# Side-chain swaps in a nanobody against a bacterial PH domain-containing protein

The target is a PH domain-containing protein from Actinomycetes, or possibly one domain of it. Its site combines arginine-rich strands with an adjoining helical stretch.

Target sequence: MISWLRRALARLGGGVPLPEGFDGALDAEERVLASAASARGALVATNRGLWVPGESGARRIGWHLLNRAVWRDGVLVLTEAEEYRRVDGAVLLRDLPRRRFRLDRSGRLPDVVHARVTGSIKSTQYRELSVGGARFVRRRVPGVDGTVLQVRPDRETDEDALAEYAREVARRLEREEHGVG

Starting nanobody: EVQLVESGGGVVQPGGSLRLSCAASGFTISSRPMYWYRQAAGIERELIASIAPGGITTYVDSVKGRFTISRDNSENTMYLQMNSLRAEDTGLYYCAADPSGFFFDIDGRAYLYWGQGTLVTVSS

Backbone model:
């Protein structure tokens, strides 16, 4: 691999240099926006997501799968969500355990994370059901034209009833996008 | 302590413009992420725009290109310039601030300081 050469050329071209030892495989059109070192490895923000250290090397979290990010006292705390159930036109999400990263020289990384996560949100609505409720979020998927309808149920929510309701919401949104009046 | 006061709402015709203000006290607006939310009748508040401490702005698709978030640090005031207003923009507009360096939470209602809101009505 010619990683050091790519880093050198990026500096000459005005791009953002990659941290030494970063082992993520960027996509062909993926652009680095910011990076920062942590004790457990580098964090690298791109137009496709946030690369974080993982058990098998760097792993990318899509901006549409970050539900919480806290920047305080030099520490970035992230909550990633996972899709655990798919229905027609929507996906059900749940939060993964928080991950924490101390960033002694954070540079632009916190601002880029904030902008990309918030910018991925196209709409958000909470809906009450007979038992519990759920948050419905349309998120822009990085690198793809379009959105995904994400559904975040409350703990007490009847998920089968929610799944049926979510299909109806997705159908309504599809009709609105195609101008069905 | 921390207070956010919105102003500038009113009645405007479709295609018109309004500028909302959010005067902050109890903290320096440039040190925190700041947000505009709106609430249409029968719907919960939705995020529409944000500005980071470093100045990067974001917008949801429904307002992008029409609304501009900005701030004046000397007056400790954030603004929302709203152009090309549509009937769908009608609602209560709230400014919000992260009280403790908190960054972003998609469920974020519990962590933000809120103003009382200013009503924008777009009708002919």
């Amino acid at each position: 691999m010619i990683s050091w050469l790519r880093r050198a050329l990026a500096r000459l071209g005005g791009g953002v240099p990659l941290p030494e030892g970063f082992d993520g495989a960027l996509d062909a059109e993926e652009r680095v926006l910011a990076s920062a070192a942590s004790a457990r490895g580098a964090l690298v923000a791109t137009n496709r997501g946030l690369w974080v250290p993982g058990e098998s090397g760097a792993r990318r979290i899509g901006w549409h799968l970050l539900n919480r990010a806290v920047w305080r006292d030099g520490v970035l705390v992230l909550t990633e969500a996972e899709e655990y159930r798919r229905v027609d036109g929507a996906v059900l999400l749940r939060d993964l355990p928080r991950r924490r990263f101390r960033l002694d020289r954070s540079g632009r990384l916190p601002d880029v994370v904030h902008a990309r996560v918030t910018g991925s949100i196209k709409s958000t609505q909470y809906r009450e059901l007979s038992v519990g409720g759920a948050r419905f979020v349309r998120r822009r998927v990085p690198g793809v034209d379009g959105t995904v309808l994400q559904v975040r149920p409350d703990r007490e929510t009847d998920e089968d009833a929610l799944a049926e309701y979510a299909r109806e919401v997705a159908r309504r949104l599809e009709r609105e996008e195609h101008g069905v009046g | 302590e921390v207070q956010l006061v919105e102003s500038g709402g009113g009645v405007v015709q479709p295609g018109g413009s309004l500028r909302l203000s959010c005067a902050a006290s109890g903290f320096t607006i440039s040190s925190r992420p700041m947000y505009w939310y709106r609430q249409a009748a029968g719907i919960e508040r939705e995020l529409i725009a944000s500005i980071a401490p470093g100045g990067i702005t974001t917008y949801v698709d429904s307002v992008k290109g029409r609304f501009t978030i900005s701030r004046d640090n000397s007056e400790n005031t954030m603004y929302l310039q709203m152009n090309s207003l549509r009937a769908e923009d009608t609602g209560l507009y709230y400014c919000a601030a992260d009280p403790s360096g908190f960054f972003f939470d998609i469920d974020g209602r519990a962590y933000l300081y809120w103003g009382q809101g200013t009503l924008v009505t777009v009708s002919s």

All structures are computed, as is every verdict on whether binding strengthens, weakens or holds; nothing is measured. Numbering is sequential along each chain, with no antibody scheme. Each candidate is compared with the reference, the best design so far.

## 1. Positions 35, 104 and 109

What happens on swapping binder Tyr35 to Phe, Phe104 to Met and Arg109 to Ser? Tyr35 hydrogen-bonds to target His114, Phe104 rests against target Val117, Thr118 and Ile121, and Arg109 lies near the like-charged target Arg135.

The candidate underperforms in silico and is dropped. It cannot be placed reliably on the target, so contacts offer no explanation.

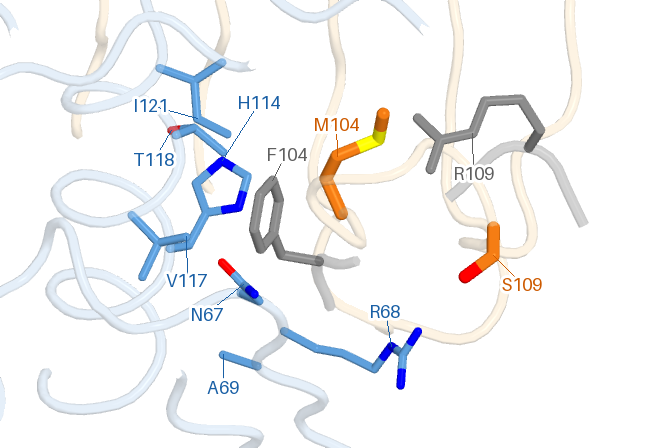
Phe104 to Met and Arg109 to Ser, old side chains gray and new orange, with target residues including Val117 and Ile121 in blue. Only one of the repeated predictions is pictured each time, with dashes for its possible hydrogen bonds; the text counts only contacts that most of the models share.

## 2. Positions 53, 106 and 112

How about binder Pro53 to Arg, Ile106 to Leu and Leu112 to Tyr? Pro53 grazes target Asp111, Ile106 contacts target Ile121 and Val137, and Leu112 has no steady partner.

These swaps are predicted to be advantageous and enter the reference. Arg53 forms a salt bridge with target Asp111, while Leu106 keeps the old contacts and Tyr112 stays free. Binder Phe102 also gains a backbone hydrogen bond to target Trp71. The charge pair plausibly helps, though no swap is isolated.

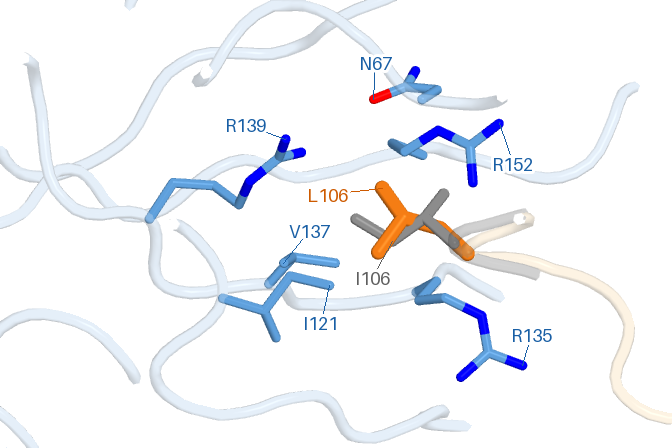
Ile106 to Leu, with target Asn67, Ile121 and Val137.

## 3. Positions 100, 102 and 103

What comes of Ser100 to Asp, Phe102 to Gly and Phe103 to Leu in the binder's CDR3 loop? Ser100 hydrogen-bonds to target Arg72, Phe102 nestles among target Trp71, Pro110 and His114, and Phe103 touches target Arg68 and Val70.

The set is predicted to be tolerated, with no real change, so the reference stays. Asp100 pairs with target Arg72, and Leu103 takes over much of Phe102's pocket, which may offset the missing ring.

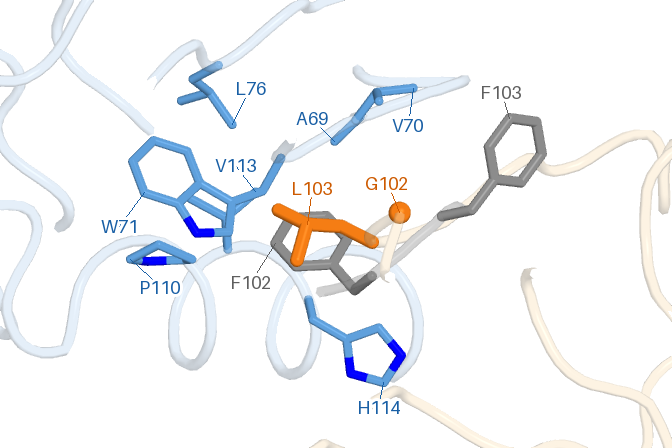
Phe103 to Leu and Phe102 to Gly, with target Trp71, Pro110 and His114.

## 4. Positions 33, 105 and 107

What if the binder swaps are Pro33 to Lys, Asp105 to Glu and Asp107 to Ile? Pro33 leans on target His114, Asp105 forms a salt bridge with target Arg68, and Asp107 bridges target Arg135 and Arg152.

This is predicted to be severely damaging, and none is kept. No dependable bound model emerges, though adding positive charge and removing an acid may suit this basic site poorly.

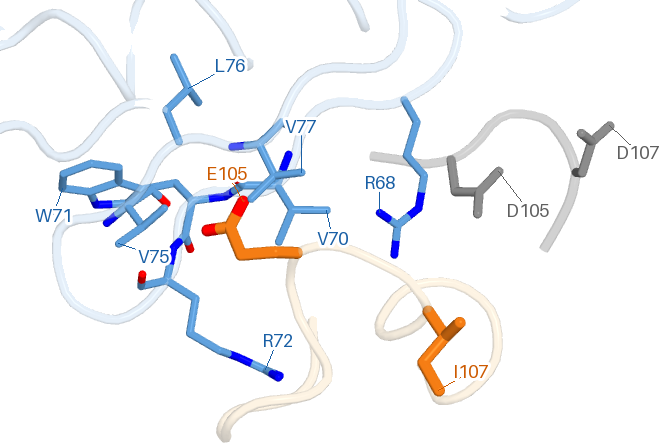
Asp107 to Ile and Asp105 to Glu, laid onto the reference's pose, with target Arg68, Val70 and Trp71.

## 5. Positions 35 and 58

How do binder Tyr35 to Asn and Thr58 to Ala fare? Tyr35 hydrogen-bonds to target His114, and Thr58 lies against target Ala115 and Gly119.

The pair underperforms in silico and is set aside. Asn35 hardly reaches target His114, and Ala58 shifts to target Thr118. Asparagine is probably too short to keep the hydrogen bond.

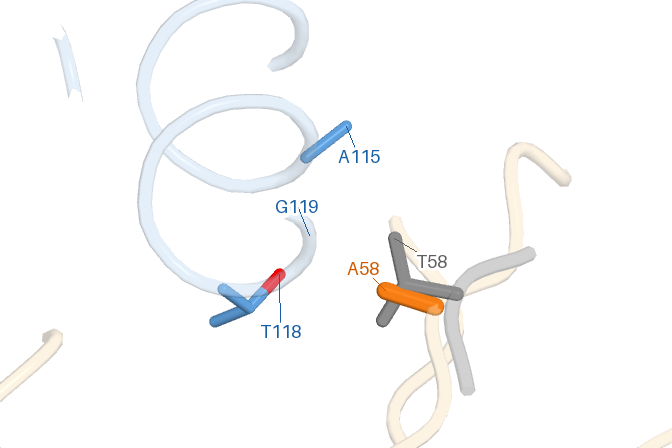
Thr58 to Ala, with target Ala115, Thr118 and Gly119.

## 6. Positions 33, 54 and 102

What follows from binder Pro33 to Ser, Gly54 to Tyr and Phe102 to Leu? Pro33 touches target His114, Gly54 skims target Asp111, and Phe102 fills the pocket between strand and helix.

The swaps are predicted to be damaging, and the reference stands. Ser33 still meets target His114 and Tyr54 contacts target Asp111, but Leu102 gives up target Ala69, Val70 and Val113. Reduced packing may contribute, though the cause is unresolved.

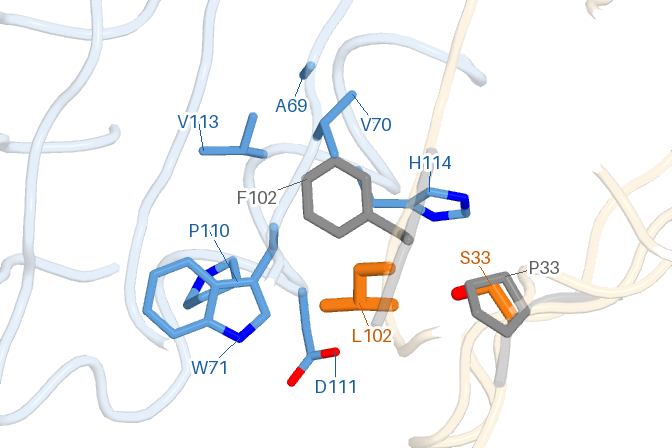
Phe102 to Leu and Pro33 to Ser, with target Trp71, Pro110 and His114.

## 7. Positions 59, 102 and 107

Where do binder Tyr59 to Thr, Phe102 to Pro and Asp107 to Ala lead? Tyr59 brushes target Lys122, Phe102 occupies its pocket, and Asp107 pairs with target Arg135 and Arg152.

In silico, this candidate underperforms and is discarded. Thr59 remains peripheral and Pro102 keeps the backbone bond to target Trp71, but Ala107 has no lasting contact. Losing salt bridges without replacement packing is a likely cost.

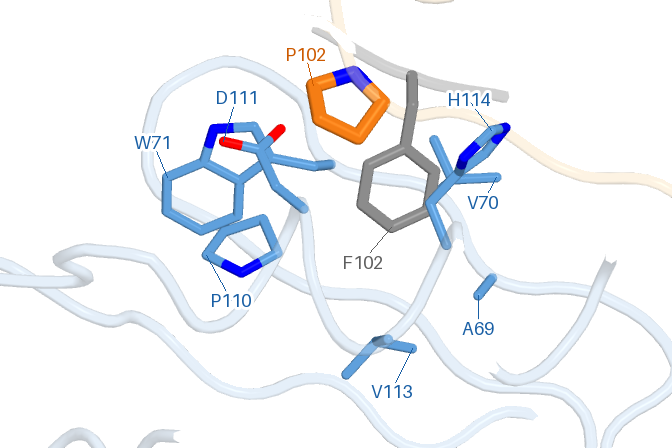
Phe102 to Pro, with target Trp71, Pro110 and His114.

## 8. Positions 105 and 107

What do binder Asp105 to Glu and Asp107 to Trp do? Asp105 pairs with target Arg68, and Asp107 with target Arg135 and Arg152.

The candidate outperforms the reference in silico and replaces it. Glu105 preserves its salt bridge, while Trp107 lies against target Arg135 and Val137. A broad ring can cover both arginine and nonpolar surface, which may repay the lost charge pairs.

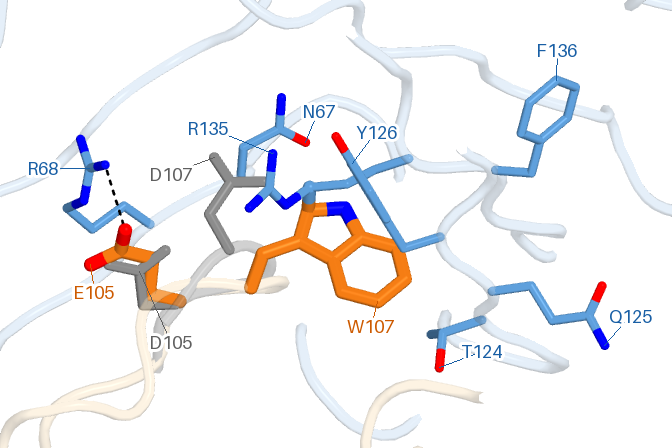
Asp107 to Trp and Asp105 to Glu, with target Asn67, Arg68 and Arg135.

## 9. Positions 102 and 107

How does the binder take Phe102 to Ile with Trp107 to Phe? Phe102 sits beside target Trp71 and His114, and Trp107 covers target Arg135 and Val137.

Together they are predicted to be damaging and are not adopted. Ile102 touches only target Val70, losing the backbone bond, and Phe107 retains only target Arg135. Either retreat could be responsible.

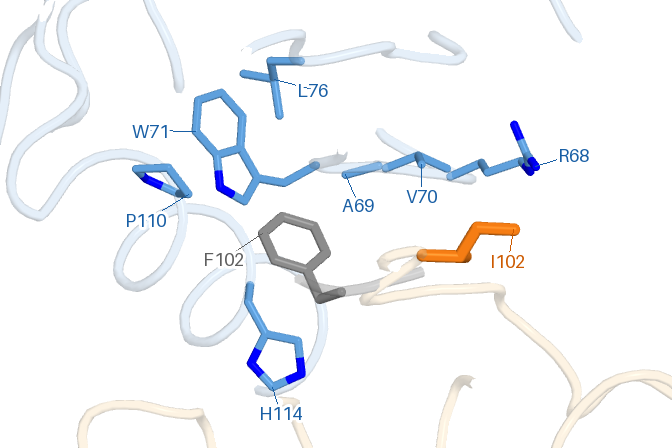
Phe102 to Ile, with target Val70, Trp71 and His114.

## 10. Positions 35, 53 and 103

What is the effect of binder Tyr35 to Leu, Arg53 to Asn and Phe103 to Val? The old residues engage target His114, Asp111 and Val70, respectively.

The candidate underperforms badly in silico, leaving the reference unchanged. Val103 keeps its partner, but Leu35 loses the hydrogen bond and Asn53 the salt bridge. These losses seem to outweigh new polar contacts with target Arg72 and Thr118.

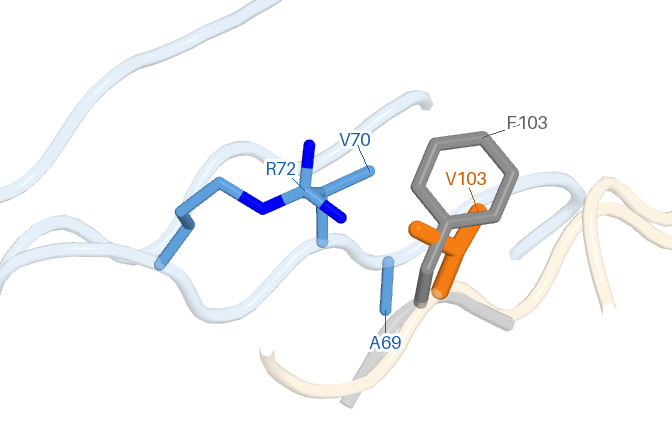
Phe103 to Val, with target Ala69, Val70 and Arg72.

## 11. Positions 104 and 106

What about binder Phe104 to Asn and Leu106 to Phe? Both old side chains touch target Ile121, and their backbones hydrogen-bond to target Ala69 and Asn67, respectively.

The pair is predicted to be highly damaging and is dropped. Asn104 disengages, and Phe106 keeps its packing but loses its backbone bond. Binder Phe102 loses its bond to target Trp71 too, suggesting that the loop loosens without its hydrophobic anchor.

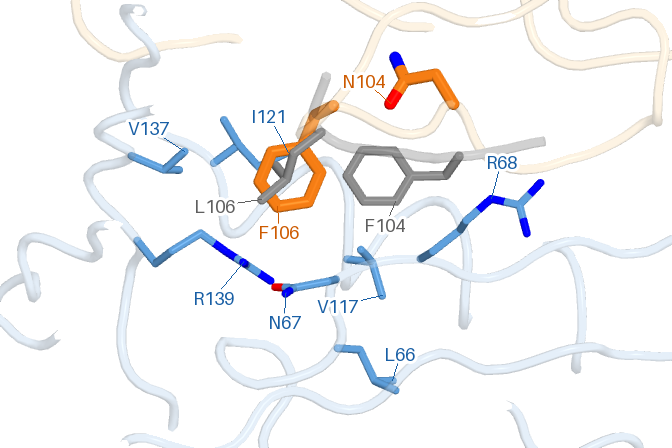
Leu106 to Phe and Phe104 to Asn, with target Asn67, Val117 and Ile121.

## 12. Positions 99, 100 and 102

How do binder Pro99 to Lys, Ser100 to Asp and Phe102 to Gly play out? Pro99 and Ser100 just reach target Arg72, while Phe102 fills the pocket.

By a wide margin, the candidate underperforms in silico, so the reference holds. Lys99 finds no partner, Asp100 pairs with target Arg72, and Gly102 keeps only its backbone bond. Unlike in candidate 3, no neighbor fills the vacancy, which may explain the difference, as may the added lysine.

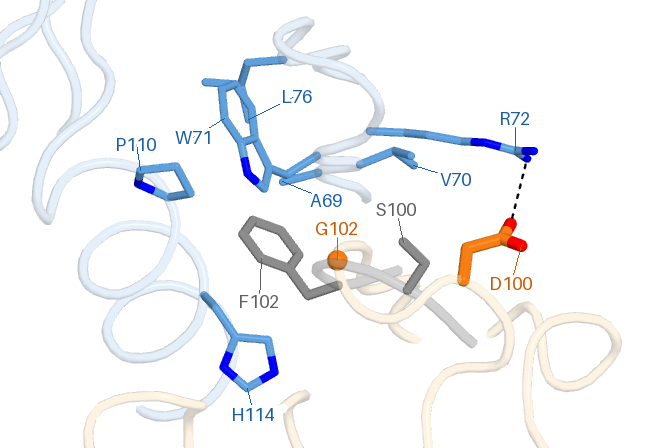
Phe102 to Gly and Ser100 to Asp, with target Trp71, Arg72 and His114.

## 13. Positions 102, 103 and 105

What results from binder Phe102 to Ile, Phe103 to His and Glu105 to Asp? Phe102 holds the pocket, Phe103 touches target Val70, and Glu105 pairs with target Arg68.

The trio is predicted to be strongly advantageous and gives the new reference. Unlike in candidate 9, Ile102 contacts target Trp71 and His114 and keeps the backbone bond. His103 and Asp105 retain the old partners, while binder Leu47, Val60 and Ser100 gain contacts with target Ile121, Ser123 and Arg72. The binder may sit better overall, but contacts do not fully explain so large a gain.

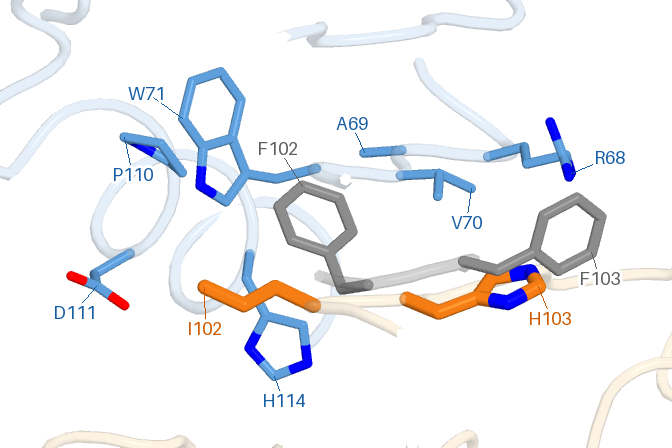
Phe102 to Ile and Phe103 to His, with target Val70, Trp71 and His114.

## 14. Positions 56, 101 and 105

What happens with binder Ile56 to Pro, Gly101 to Pro and Asp105 to Thr? Ile56 grazes target Ala115, Gly101 brushes target Trp71, and Asp105 pairs with target Arg68.

Predicted to be very damaging, these swaps are left behind. The modelled placement is too uncertain for reading contacts, but threonine cannot form the salt bridge, and prolines may distort the loops.

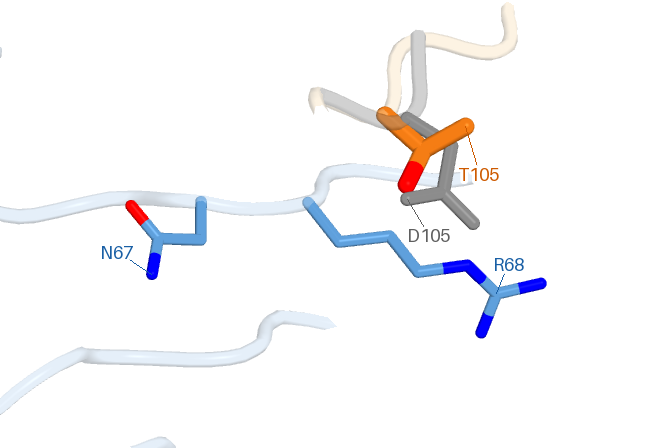
Asp105 to Thr, with target Asn67 and Arg68.

## 15. Positions 101 and 102

How does the binder respond to Gly101 to Trp and Ile102 to Asn? Gly101 skims target Trp71, and Ile102 rests against target Trp71 and His114.

This candidate greatly underperforms in silico and is not kept. Trp101 makes little contact, and Asn102 leaves target His114 while hydrogen-bonding to target Asp111. Binder Ser100 loses its bond to target Arg72. Lost glycine flexibility or a polar group in the pocket could be the cause.

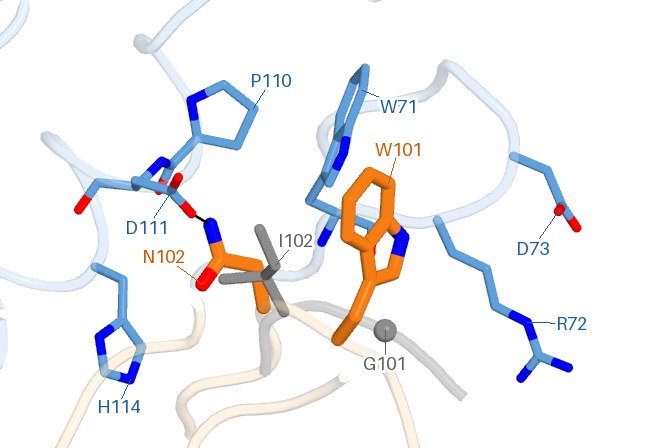
Ile102 to Asn and Gly101 to Trp, with target Trp71, Arg72 and Asp111.

## What does this target want from a binder?

Candidate 13 is the best overall and far outperforms the start in silico. It carries Pro53 to Arg, Phe102 to Ile, Phe103 to His, Ile106 to Leu, Asp107 to Trp and Leu112 to Tyr, and its interface is predicted with confidence.

Final nanobody: EVQLVESGGGVVQPGGSLRLSCAASGFTISSRPMYWYRQAAGIERELIASIARGGITTYVDSVKGRFTISRDNSENTMYLQMNSLRAEDTGLYYCAADPSGIHFDLWGRAYYYWGQGTLVTVSS

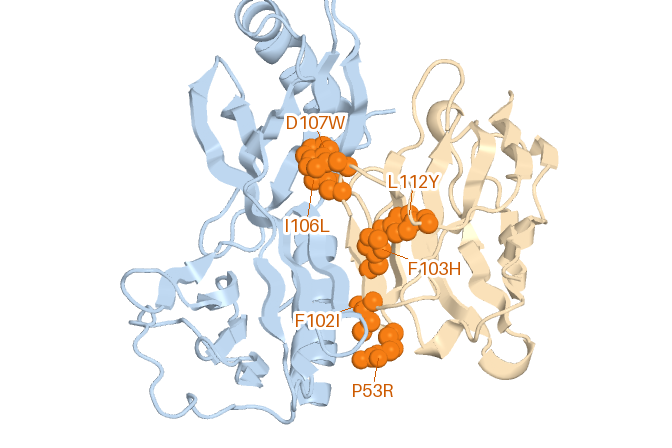
The final complex, target pale blue and binder pale orange, with side chains that differ from the start as orange spheres.

Because swaps come in groups, lessons about single positions are inferences. The predictions favor a CDR3 whose backbone at 102, 104 and 106 hydrogen-bonds to target Trp71, Ala69 and Asn67. They favor hydrophobic side chains there, namely Ile102 (alongside His103), Phe104 and Leu106, plus an acid at binder position 105 facing target Arg68 and tryptophan at 107 against target Arg135. At the helix, they favor binder Tyr35 for hydrogen-bonding to target His114 and binder Arg53 for pairing with target Asp111.

They disfavor candidates that replace binder Tyr35, Gly101 or Phe104, leave the pocket by target Trp71 empty, or remove the acid at binder position 107 without supplying broad packing in its place.